What does a single acidic side chain, a glutamate on an exposed helix, ask of an antibody that meets it with both of its chains? That glutamate belongs to an Arm DNA-binding domain-containing protein from Alteromonadales, and it is where our discussion starts. Nothing here is measured in a laboratory: the structures and the effects on binding alike are computed predictions.

Target sequence: MALKAAQIKGLTCPQGQKQKKEYDSNGLYLLIKNTGGQLWRFRYKYGGKHKEMALGKYPSVTLGVAREKAEAARSLLANGIDPMFKRKQQSINRLTRI
Starting antibody, heavy and light variable domains: VH: EVQLVESGGGLVKPGGSLKLSCAASGFTFNDYSMSWVRQSPEKRLEWVATITSLGASTYYPDSVKGRFTISRDNAKNTLYLQMSSLRSDDTAIYYCTRGLPLGFTPEYWGQGTILTVSS VL: DIVVTQSPKFMSTSAGDRVSITCKARQDIETDLNWYQQKPGQSPKLLIYRASKRHTGVPDRFTGSGSGTDFTLTISSVQSEDVADYFCQQFVSITRTFGAGTKLELK

This is the structural model for those sequences.
């Protein structure tokens, strides 16, 4: 079941666990750490391997922004492109502009 | 500068078909999602289609799903909207829009092309 | 679909006045709301993204605020070129929805 912003406000890591995953849809989830951190993650398959990429911290990255980032990643995957590789290529291109 | 120029609008009878085009320039077309947004005669804005930067995924609201097809030709920097089974309530100005970097939110809008569906 | 409701529908004001336009979402959308400006005879332009971030070239007199369900676009000193329709738009879901608009006129 997809997350709603109101639900995120009430999500906590259960006592005795280091973290808990709260799923939105299609590989997107919010990782809730026992330390209070909340991190957006996108889990996907590429080249027969399960992979994950970080999409940023909640609440700086809101539910709508996380969904857009995940959809952009899914689009790359559908074209056979590893979204982690595309992110690294974009970062390298910025560093070499100077 | 970013430019989006729509064309192909016109007068069509109910049940008819029409294909809109949008010529894009001033940016790397392959890096951006593109969308069509329409504005009714009453000035209501409605999103009608989105296509991802490389064309792998398309999205539609229920109002047009099955009747409209968004596509793109990245070699020609052109966005398309194929419309069929047109109804009078499809009458609108159709805007070509470019999404924000790494998102689908319309950032830049063309001037629009007018579709009129009437008997 | 996530409904967003704008008020007022129409606003008539004097140059130099401070005006506010509101947008209310039926559910919590955090800051996943944009504002668009459409001047007479023109296409819409992105004005504010993510509730409060001015798009490139937008004058400082335009301020977006709010989070959750209640959002406000404020124009601190209205100028003649600000005569336009203003639309809010949520993007928390792929099914983007727009408010019905607010028409701002000068007396």
């Amino acid at each position: 079941m997809a997350l709603k912003a109101a639900q995120i406000k009430g999500l906590t890591c259960p006592q005795g666990q280091k973290q808990k995953k709260e799923y939105d849809s299609n590989g997107l989830y919010l990782l809730i750490k026992n330390t209070g951190g909340q991190l957006w993650r996108f889990r996907y398959k590429y080249g027969g391997k399960h992979k994950e990429m970080a999409l940023g911290k909640y609440p700086s990255v809101t539910l709508g922004v996380a969904r857009e980032k995940a959809e952009a990643a899914r689009s790359l995957l559908a074209n056979g492109i590893d979204p982690m590789f595309k992110r690294k290529q974009q970062s390298i291109n910025r560093l070499t502009r100077i | 500068e970013v430019q989006l120029v729509e064309s192909g609008g016109g007068l069509v009878k109910p049940g008819g078909s029409l294909k809109l085009s949008c010529a894009a320039s001033g940016f790397t077309f392959n890096d951006y999602s593109m969308s069509w947004v329409r504005q009714s005669p009453e000035k209501r804005l409605e999103w009608v289609a989105t296509i991802t930067s490389l064309g792998a995924s398309t999205y539609y609201p229920d109002s047009v799903k099955g009747r409209f097809t968004i596509s793109r030709d990245n070699a020609k920097n052109t966005l398309y909207l194929q419309m069929s089974s047109l109804r009078s309530d499809d009458t609108a100005i159709y805007y070509c829009t470019r999404g924000l970097p790494l998102g689908f939110t319309p950032e830049y809008w063309g001037q629009g092309t007018i579709l009129t569906v009437s008997s | 679909d996530i409904v967003v409701t704008q008020s007022p529908k129409f606003m008539s004001t004097s140059a130099g006045d401070r005006v506010s336009i509101t947008c209310k979402a039926r559910q919590d959308i955090e800051t996943d709301l944009n504002w668009y400006q459409q001047k007479p005879g023109q296409s819409p332009k992105l004005l504010i993204y993510r509730a409060s971030k001015r798009h490139t070239g937008v004058p400082d007199r335009f301020t977006g605020s709010g989070s959750g369900t209640d959002f406000t676009l404020t124009i601190s000193s209205v100028q003649s070129e600000d005569v336009a329709d203003y639309f809010c738009q949520q993007f928390v879901s792929i099914t983007r929805t727009f408010g019905a608009g607010t028409k701002l006129e000068l007396k």

Residues are numbered sequentially along each chain. The glutamate is Glu68 of the target. In the starting model, heavy Thr105 hydrogen-bonds to it, light Arg96 forms a salt bridge with it, and light Phe91 packs against it. To one side, the heavy chain follows the helix through Glu71, Ser75, Ala78 and Asn79. To the other, the light chain covers Lys9, Tyr58, Thr62 and Leu63. This starting antibody is the first reference, and each variant is compared with the reference of its moment.

Begin on the heavy side, in CDR-H2. Gly55 has no steady partner, and Ser57 only grazes target Ser75. What follows from the substitutions Gly55 to Glu and Ser57 to Asp?
Prediction: the variant is predicted to strongly destabilize the complex, and the reference stays. The model gives no reliable placement, so new contacts cannot be read. One inference is that two added negative charges sit badly near the target's acidic Glu71.

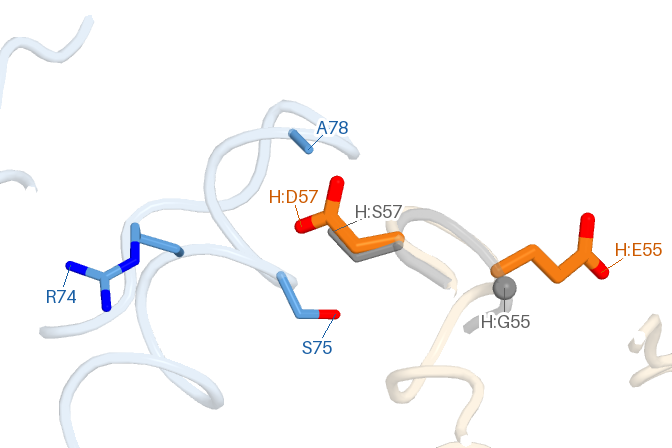
Heavy Ser57 to Asp and Gly55 to Glu, old side chains gray and new ones orange, beside target Arg74, Ser75 and Ala78 in blue. These views use one predicted model apiece and draw its polar contacts as dashes; the discussion ignores those that don't recur across predictions.

Now four positions at once. Heavy Leu54 packs on target Asn79; light Asp28 pairs with Lys9 and packs on Ala5; light Arg50 hydrogen-bonds to the backbone of Ser60 and packs on Val65; light Phe91 lies against Gly64, Val65 and Glu68. What do heavy Leu54 to Gln and light Asp28 to Phe, Arg50 to Leu and Phe91 to Tyr do together?
Prediction: a large loss, for the variant is predicted to strongly destabilize the complex. The reference is unchanged, and the new interface is unresolved. Phe28 cannot replace the salt bridge, nor Leu50 the side-chain hydrogen bond, which probably contributes.

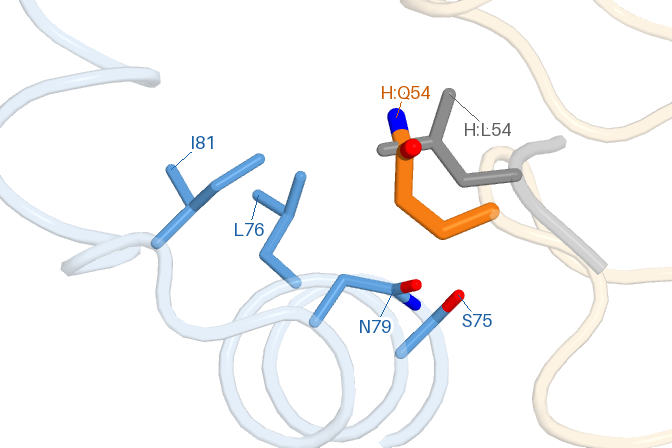
Heavy Leu54 to Gln, with target Ser75, Leu76, Asn79 and Ile81.

Heavy Ala56 packs on target Ala78, one small residue against another, while light Phe91 covers Gly64, Val65 and Glu68. How does the complex respond to heavy Ala56 to Thr with light Phe91 to Gln?
Prediction: this pair, too, is predicted to strongly destabilize the complex, so the reference holds. No dependable arrangement emerges. Gln91 is polar and lacks the aromatic ring, a likely handicap beside Val65, though the two substitutions are not separated.

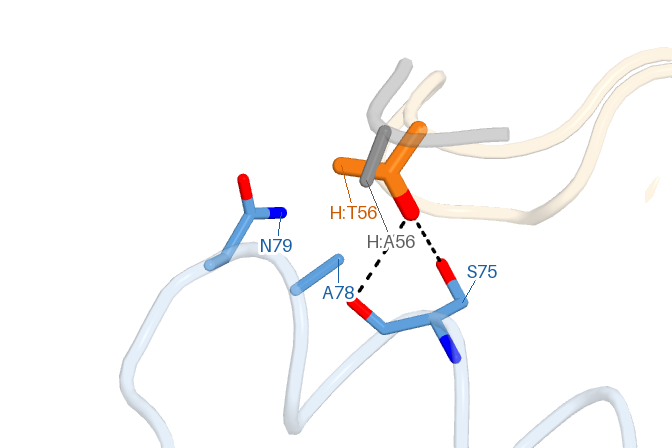
Heavy Ala56 to Thr, with target Ser75, Ala78 and Asn79.

Suppose heavy Ala56, still resting on Ala78, becomes Asp. Heavy Gly103, which brushes Glu68, becomes Val, and light Ser93, which brushes Arg67, becomes Gln. Where does that leave the complex?
Prediction: the variant is predicted to destabilize the complex, plainly rather than drastically, and is set aside. Its contacts remain uncertain. Perhaps a charged Asp56 is poorly matched to the nonpolar side chain of Ala78.

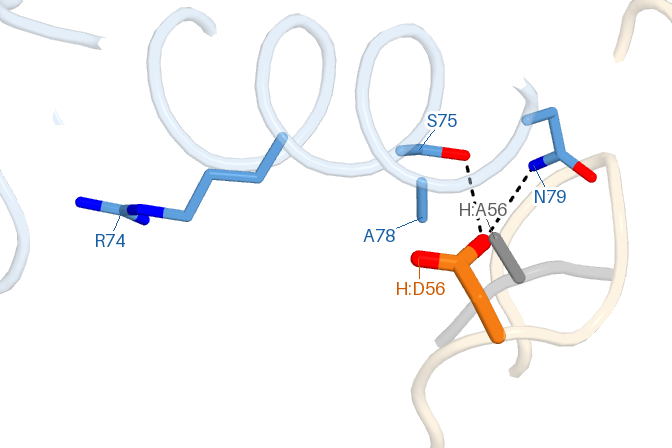
Heavy Ala56 to Asp, with target Arg74, Ser75, Ala78 and Asn79.

Heavy Tyr59 hydrogen-bonds to target Glu71 and packs on it. What if it becomes Ala, while heavy Gly103, near Glu68, becomes Lys and light Phe91, on Gly64, Val65 and Glu68, becomes Thr?
Prediction: strong destabilization of the complex is predicted, and the reference remains. The variant has no trustworthy pose. Ala59 and Thr91 both give up aromatic rings, a probable cost that a positive charge near Glu68 does not visibly repay.

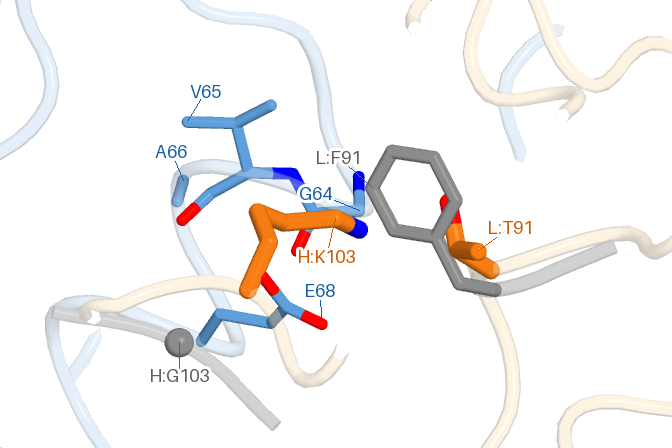
Light Phe91 to Thr and heavy Gly103 to Lys, laid onto the reference pose, with target Gly64, Val65, Ala66 and Glu68.

Light Asp32 hydrogen-bonds to target Thr62 and to the backbone of Gly64, and packs on Gly64. It becomes Gly. Light Ser93, close to Arg67, becomes Leu; heavy Leu54, on Asn79, becomes Tyr; and heavy Gly55, without a steady partner, becomes Lys. What is the combined effect?
Prediction: the complex is predicted to be strongly destabilized, and none of the four is kept. The replacement contacts cannot be assigned. Gly32 has no side chain with which to make either hydrogen bond, so that loss is a reasonable suspect.

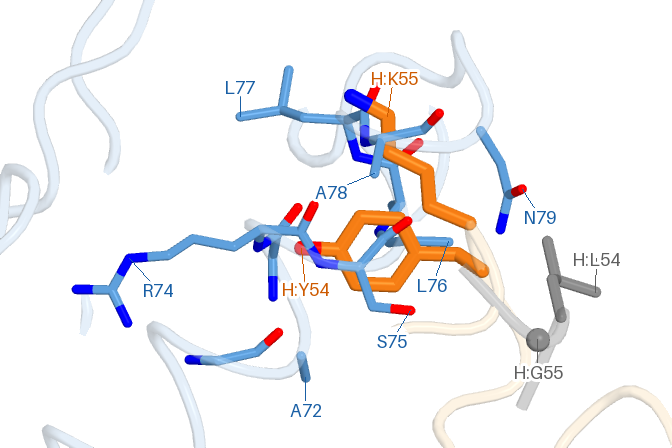
Heavy Leu54 to Tyr and Gly55 to Lys, laid onto the reference pose, with target residues from Glu71 to Asn79.

Turn to the acids of CDR-L1. Light Asp28 pairs with Lys9 and packs on Ala5. Light Glu30 packs on Ala5, Tyr58 and Thr62, and hydrogen-bonds to Tyr58 and to the backbone of Leu63. What happens with Asp28 to Asn and Glu30 to Leu, alongside heavy Leu54 to Ile, where Leu54 packs on Asn79?
Prediction: this variant is predicted to strongly destabilize the complex, leaving the reference in place. Its interface is not resolved. Both light-chain substitutions remove negative charge near Lys9, which plausibly hurts; the share of Ile54 is unknown.

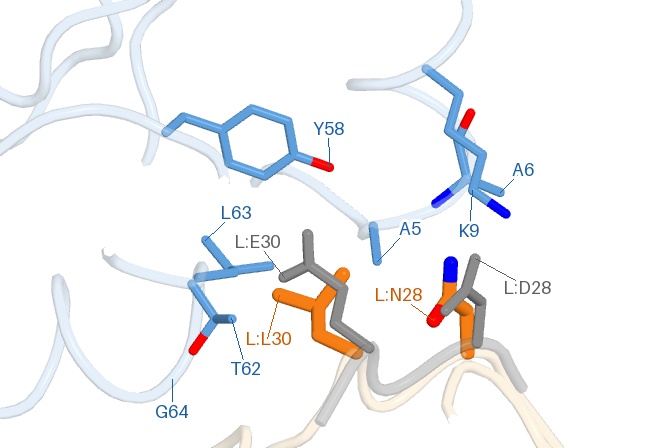
Light Glu30 to Leu and Asp28 to Asn, laid onto the reference pose, with target Ala5, Ala6, Lys9, Tyr58, Thr62, Leu63 and Gly64.

In CDR-H2, Ser53 skims Ser75, Leu54 packs on Asn79 and Ala56 packs on Ala78. Can the interface accept Ser53 to Lys, Leu54 to Ala and Ala56 to Ser, together with light Phe91 to His, where Phe91 spans Gly64, Val65 and Glu68?
Prediction: severe harm, since the variant is predicted to strongly destabilize the complex. The reference does not move, and no new contacts can be trusted. Ala54 offers less nonpolar surface than Leu54, one likely weakness among several changes.

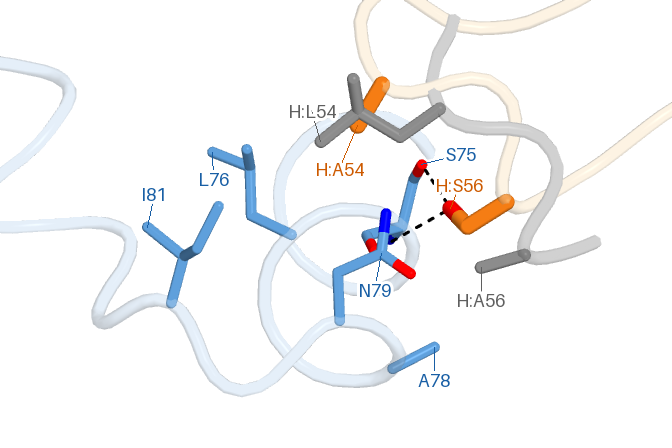
Heavy Ala56 to Ser and Leu54 to Ala, with target Ser75, Leu76, Ala78, Asn79 and Ile81.

Consider light Asp28 to Gly, which takes away the partner of Lys9 and the packing on Ala5. With it come heavy Tyr59 to Trp, at the residue bonded to and packed on Glu71, and heavy Gly103 to Ala, beside Glu68. Which way does the balance tip?
Prediction: the variant is predicted to destabilize the complex, by a plain margin, and is not adopted. The pose is too uncertain to interpret in detail. Loss of the charge facing Lys9 is a sensible but unisolated explanation.

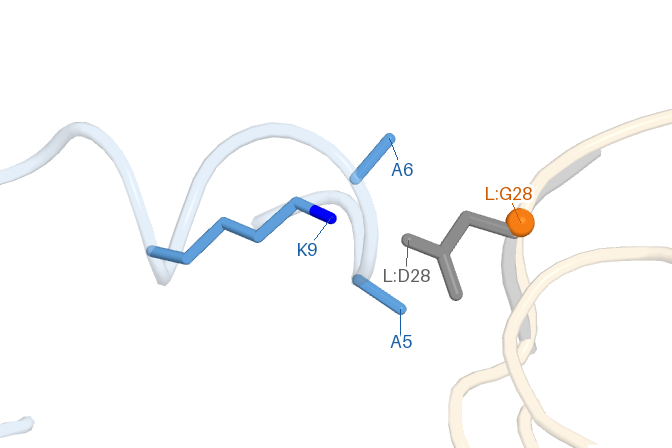
Light Asp28 to Gly, with target Ala5, Ala6 and Lys9.

Light Glu30 touches Ala5, Tyr58 and Thr62 and hydrogen-bonds to Tyr58 and the backbone of Leu63; it becomes Asp. Light Val92, which packs on Leu63 and makes a backbone hydrogen bond to Arg67, becomes Thr. Heavy Asn30 to His and Pro101 to Phe alter residues without steady contacts. What do these four do?
Prediction: the variant is predicted to stabilize the complex, a plain gain, and all four substitutions enter the new reference. Asp30 now forms a salt bridge with Lys9 and packs on Thr62, giving up its other contacts. Thr92 keeps both of its predecessor's interactions, His30 stays without a steady contact, and Phe101 lightly meets Gln90 and Arg94. The new charge pairing may help, but credit cannot be divided.

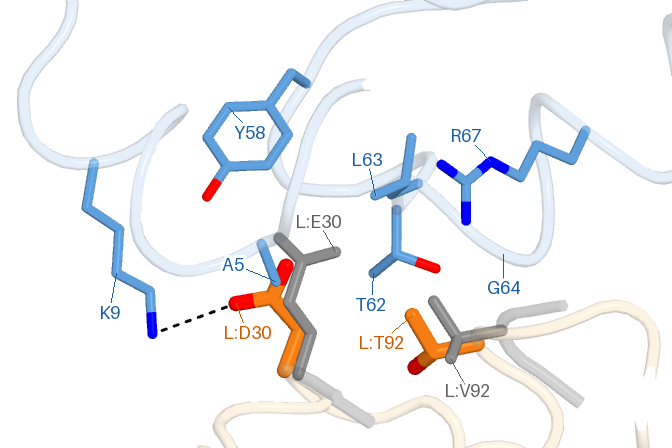
Light Glu30 to Asp and Val92 to Thr, with target Ala5, Lys9, Tyr58, Thr62, Leu63, Gly64 and Arg67.

In this reference, heavy Ser57 grazes Glu71 and heavy Gly103 grazes Glu68. What do Ser57 to Gln and Gly103 to His bring?
Prediction: the variant is predicted to destabilize the complex plainly, so the reference is retained. Yet His103 gains a hydrogen bond to Glu68, and Gln57 lightly touches Glu71 and Arg74. These contacts do not explain the loss; an added hydrogen bond is no guarantee of a better complex.

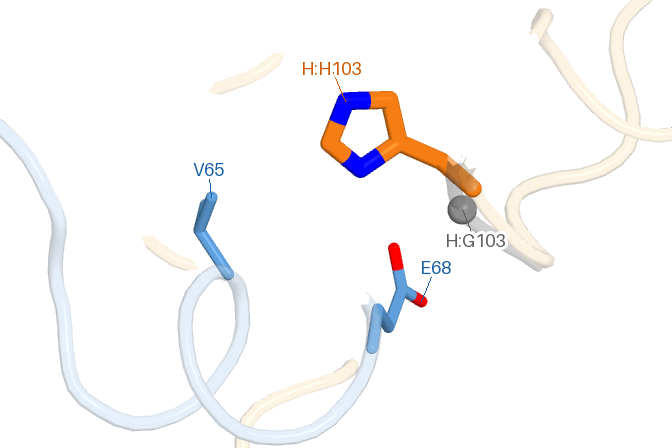
Heavy Gly103 to His, with target Val65 and Glu68.

Heavy Ser57, near Glu71, becomes Tyr; heavy Tyr59, bonded to and packed on Glu71, becomes Phe. Light Asp32, hydrogen-bonded to Thr62 and the backbone of Gly64, becomes Trp; light Phe91, on Gly64, Val65 and Glu68, becomes Met. How does this bulkier set fare?
Prediction: the complex is predicted to be strongly destabilized, and nothing carries over. Again the new contacts are undefined. Trp32 lacks the acidic group of Asp32, and Phe59 lacks the hydroxyl of Tyr59, so lost polar interactions may matter.

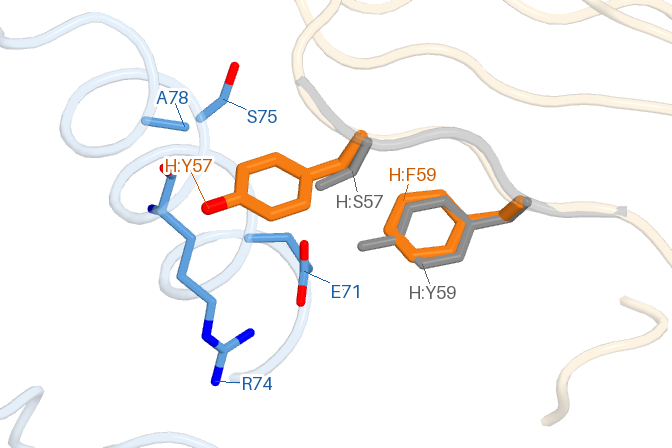
Heavy Tyr59 to Phe and Ser57 to Tyr, laid onto the reference pose, with target Glu71, Arg74, Ser75 and Ala78.

Heavy Asp31 holds a salt bridge with Lys86, and heavy Leu102 makes slight contact with Glu68 and Lys69. What follows from Asp31 to Phe and Leu102 to Gly?
Prediction: the variant is predicted to stabilize the complex plainly, and both substitutions join the reference. The pose shifts: Phe31 packs on Asn79 and Ile81, and Gly102 skims Glu71 and Ala72. The backbone of His30 now hydrogen-bonds to Asn79, Ser53 packs on Ser75, and Leu54 moves from Asn79 to Ala78, while heavy Thr52 loses its hold on Ser75. Nonpolar contact between Phe31 and Ile81 may outweigh the lost salt bridge.

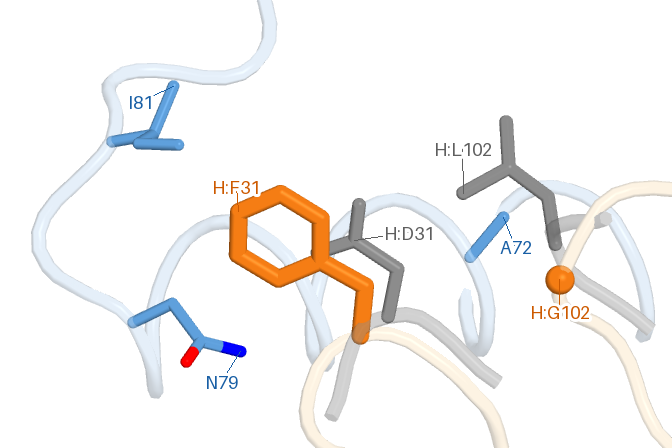
Heavy Leu102 to Gly and Asp31 to Phe, the old binder laid onto the new pose, with target Ala72, Asn79 and Ile81.

Heavy Leu54 now packs on Ala78. What if it becomes Ile, while heavy Glu107 becomes Lys and light Leu33 becomes Ile, both at positions without steady target contact?
Prediction: the variant is predicted to stabilize the complex, again plainly, and all three are carried forward. Ile54 still packs on Ala78; Lys107 and Ile33 touch nothing steadily. Elsewhere, light Asp28 adds packing on Ala6, Arg50 hydrogen-bonds to the backbone of Ser60, and Phe91 leaves Glu68. These modest shifts do not pinpoint the cause.

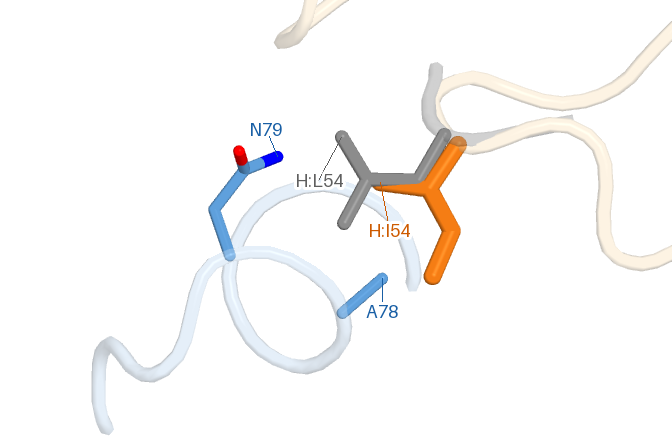
Heavy Leu54 to Ile, with target Ala78 and Asn79.

Light Thr92 packs on Leu63 and makes a backbone hydrogen bond to Arg67; heavy Ser53 packs on Ser75; heavy Tyr32 grazes Ile98. What do light Thr92 to Asp, heavy Ser53 to Ala and heavy Tyr32 to Phe do?
Prediction: the variant is predicted to strongly destabilize the complex, and the reference stands. Asp92 keeps the backbone hydrogen bond but loses Leu63, Ala53 still packs on Ser75, and Phe32 has no steady contact. A charged side chain beside nonpolar Leu63 is a likely, though unisolated, problem.

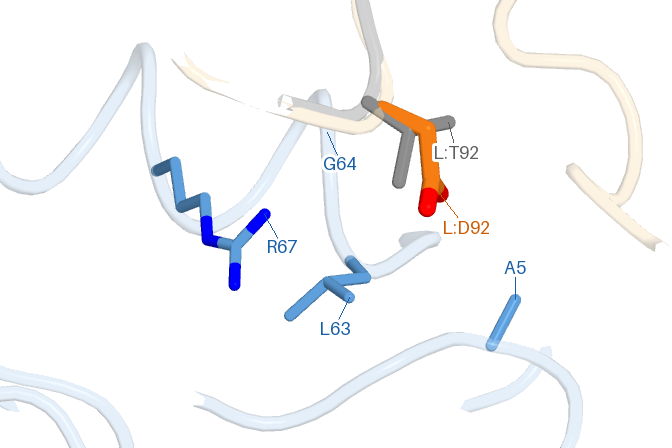
Light Thr92 to Asp, with target Ala5, Leu63, Gly64 and Arg67.

The best design overall is therefore the reference that gained heavy Ile54 and Lys107 and light Ile33. It also carries heavy His30, Phe31, Phe101 and Gly102, and light Asp30 and Thr92. Against the starting antibody, it is predicted to stabilize the complex by a large margin.

Best design, heavy and light variable domains: VH: EVQLVESGGGLVKPGGSLKLSCAASGFTFHFYSMSWVRQSPEKRLEWVATITSIGASTYYPDSVKGRFTISRDNAKNTLYLQMSSLRSDDTAIYYCTRGLFGGFTPKYWGQGTILTVSS VL: DIVVTQSPKFMSTSAGDRVSITCKARQDIDTDINWYQQKPGQSPKLLIYRASKRHTGVPDRFTGSGSGTDFTLTISSVQSEDVADYFCQQFTSITRTFGAGTKLELK

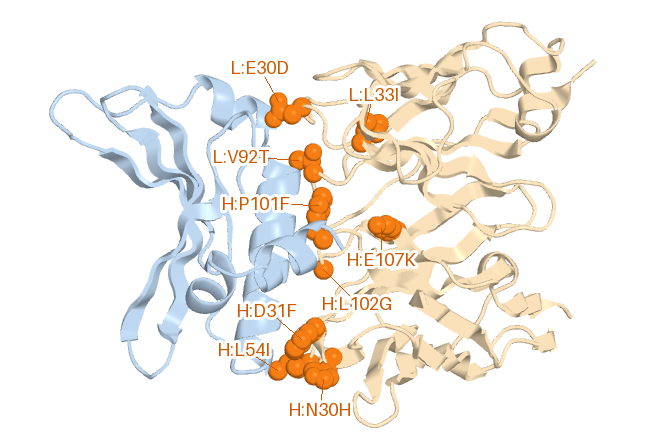
The whole complex, target pale blue and antibody pale orange, with side chains that differ from the start shown as orange spheres.

So what does this target want from a binder? On the light chain, the predictions favor acids at 28 and 30 facing Lys9, and Asp32 reaching Thr62 and the backbone of Gly64. They favor Arg50 for the backbone of Ser60, and Phe91 against Gly64 and Val65: Tyr, Gln, Thr, His and Met at 91 all appear in strongly destabilized variants, though never alone. At 92, small, uncharged Thr suits Leu63 better than Asp appears to.

On the heavy chain, the predictions favor aromatic Phe31 on Asn79 and Ile81, and a branched nonpolar residue at 54 on Ala78. Ile54 appears in both a losing and a winning variant, so its setting matters. Phe104 packs on Glu71, and Thr105 hydrogen-bonds to Glu68. Ala56 and Gly103 are best left small, since every replacement tried there accompanies a loss, even Ser56 and Ala103.

What to avoid, then, is neutralizing the acids that face Lys9, placing charge against Ala78 or Leu63, and trusting a new hydrogen bond on its own. Most of these substitutions are tested in company, so each lesson is a lead to test singly.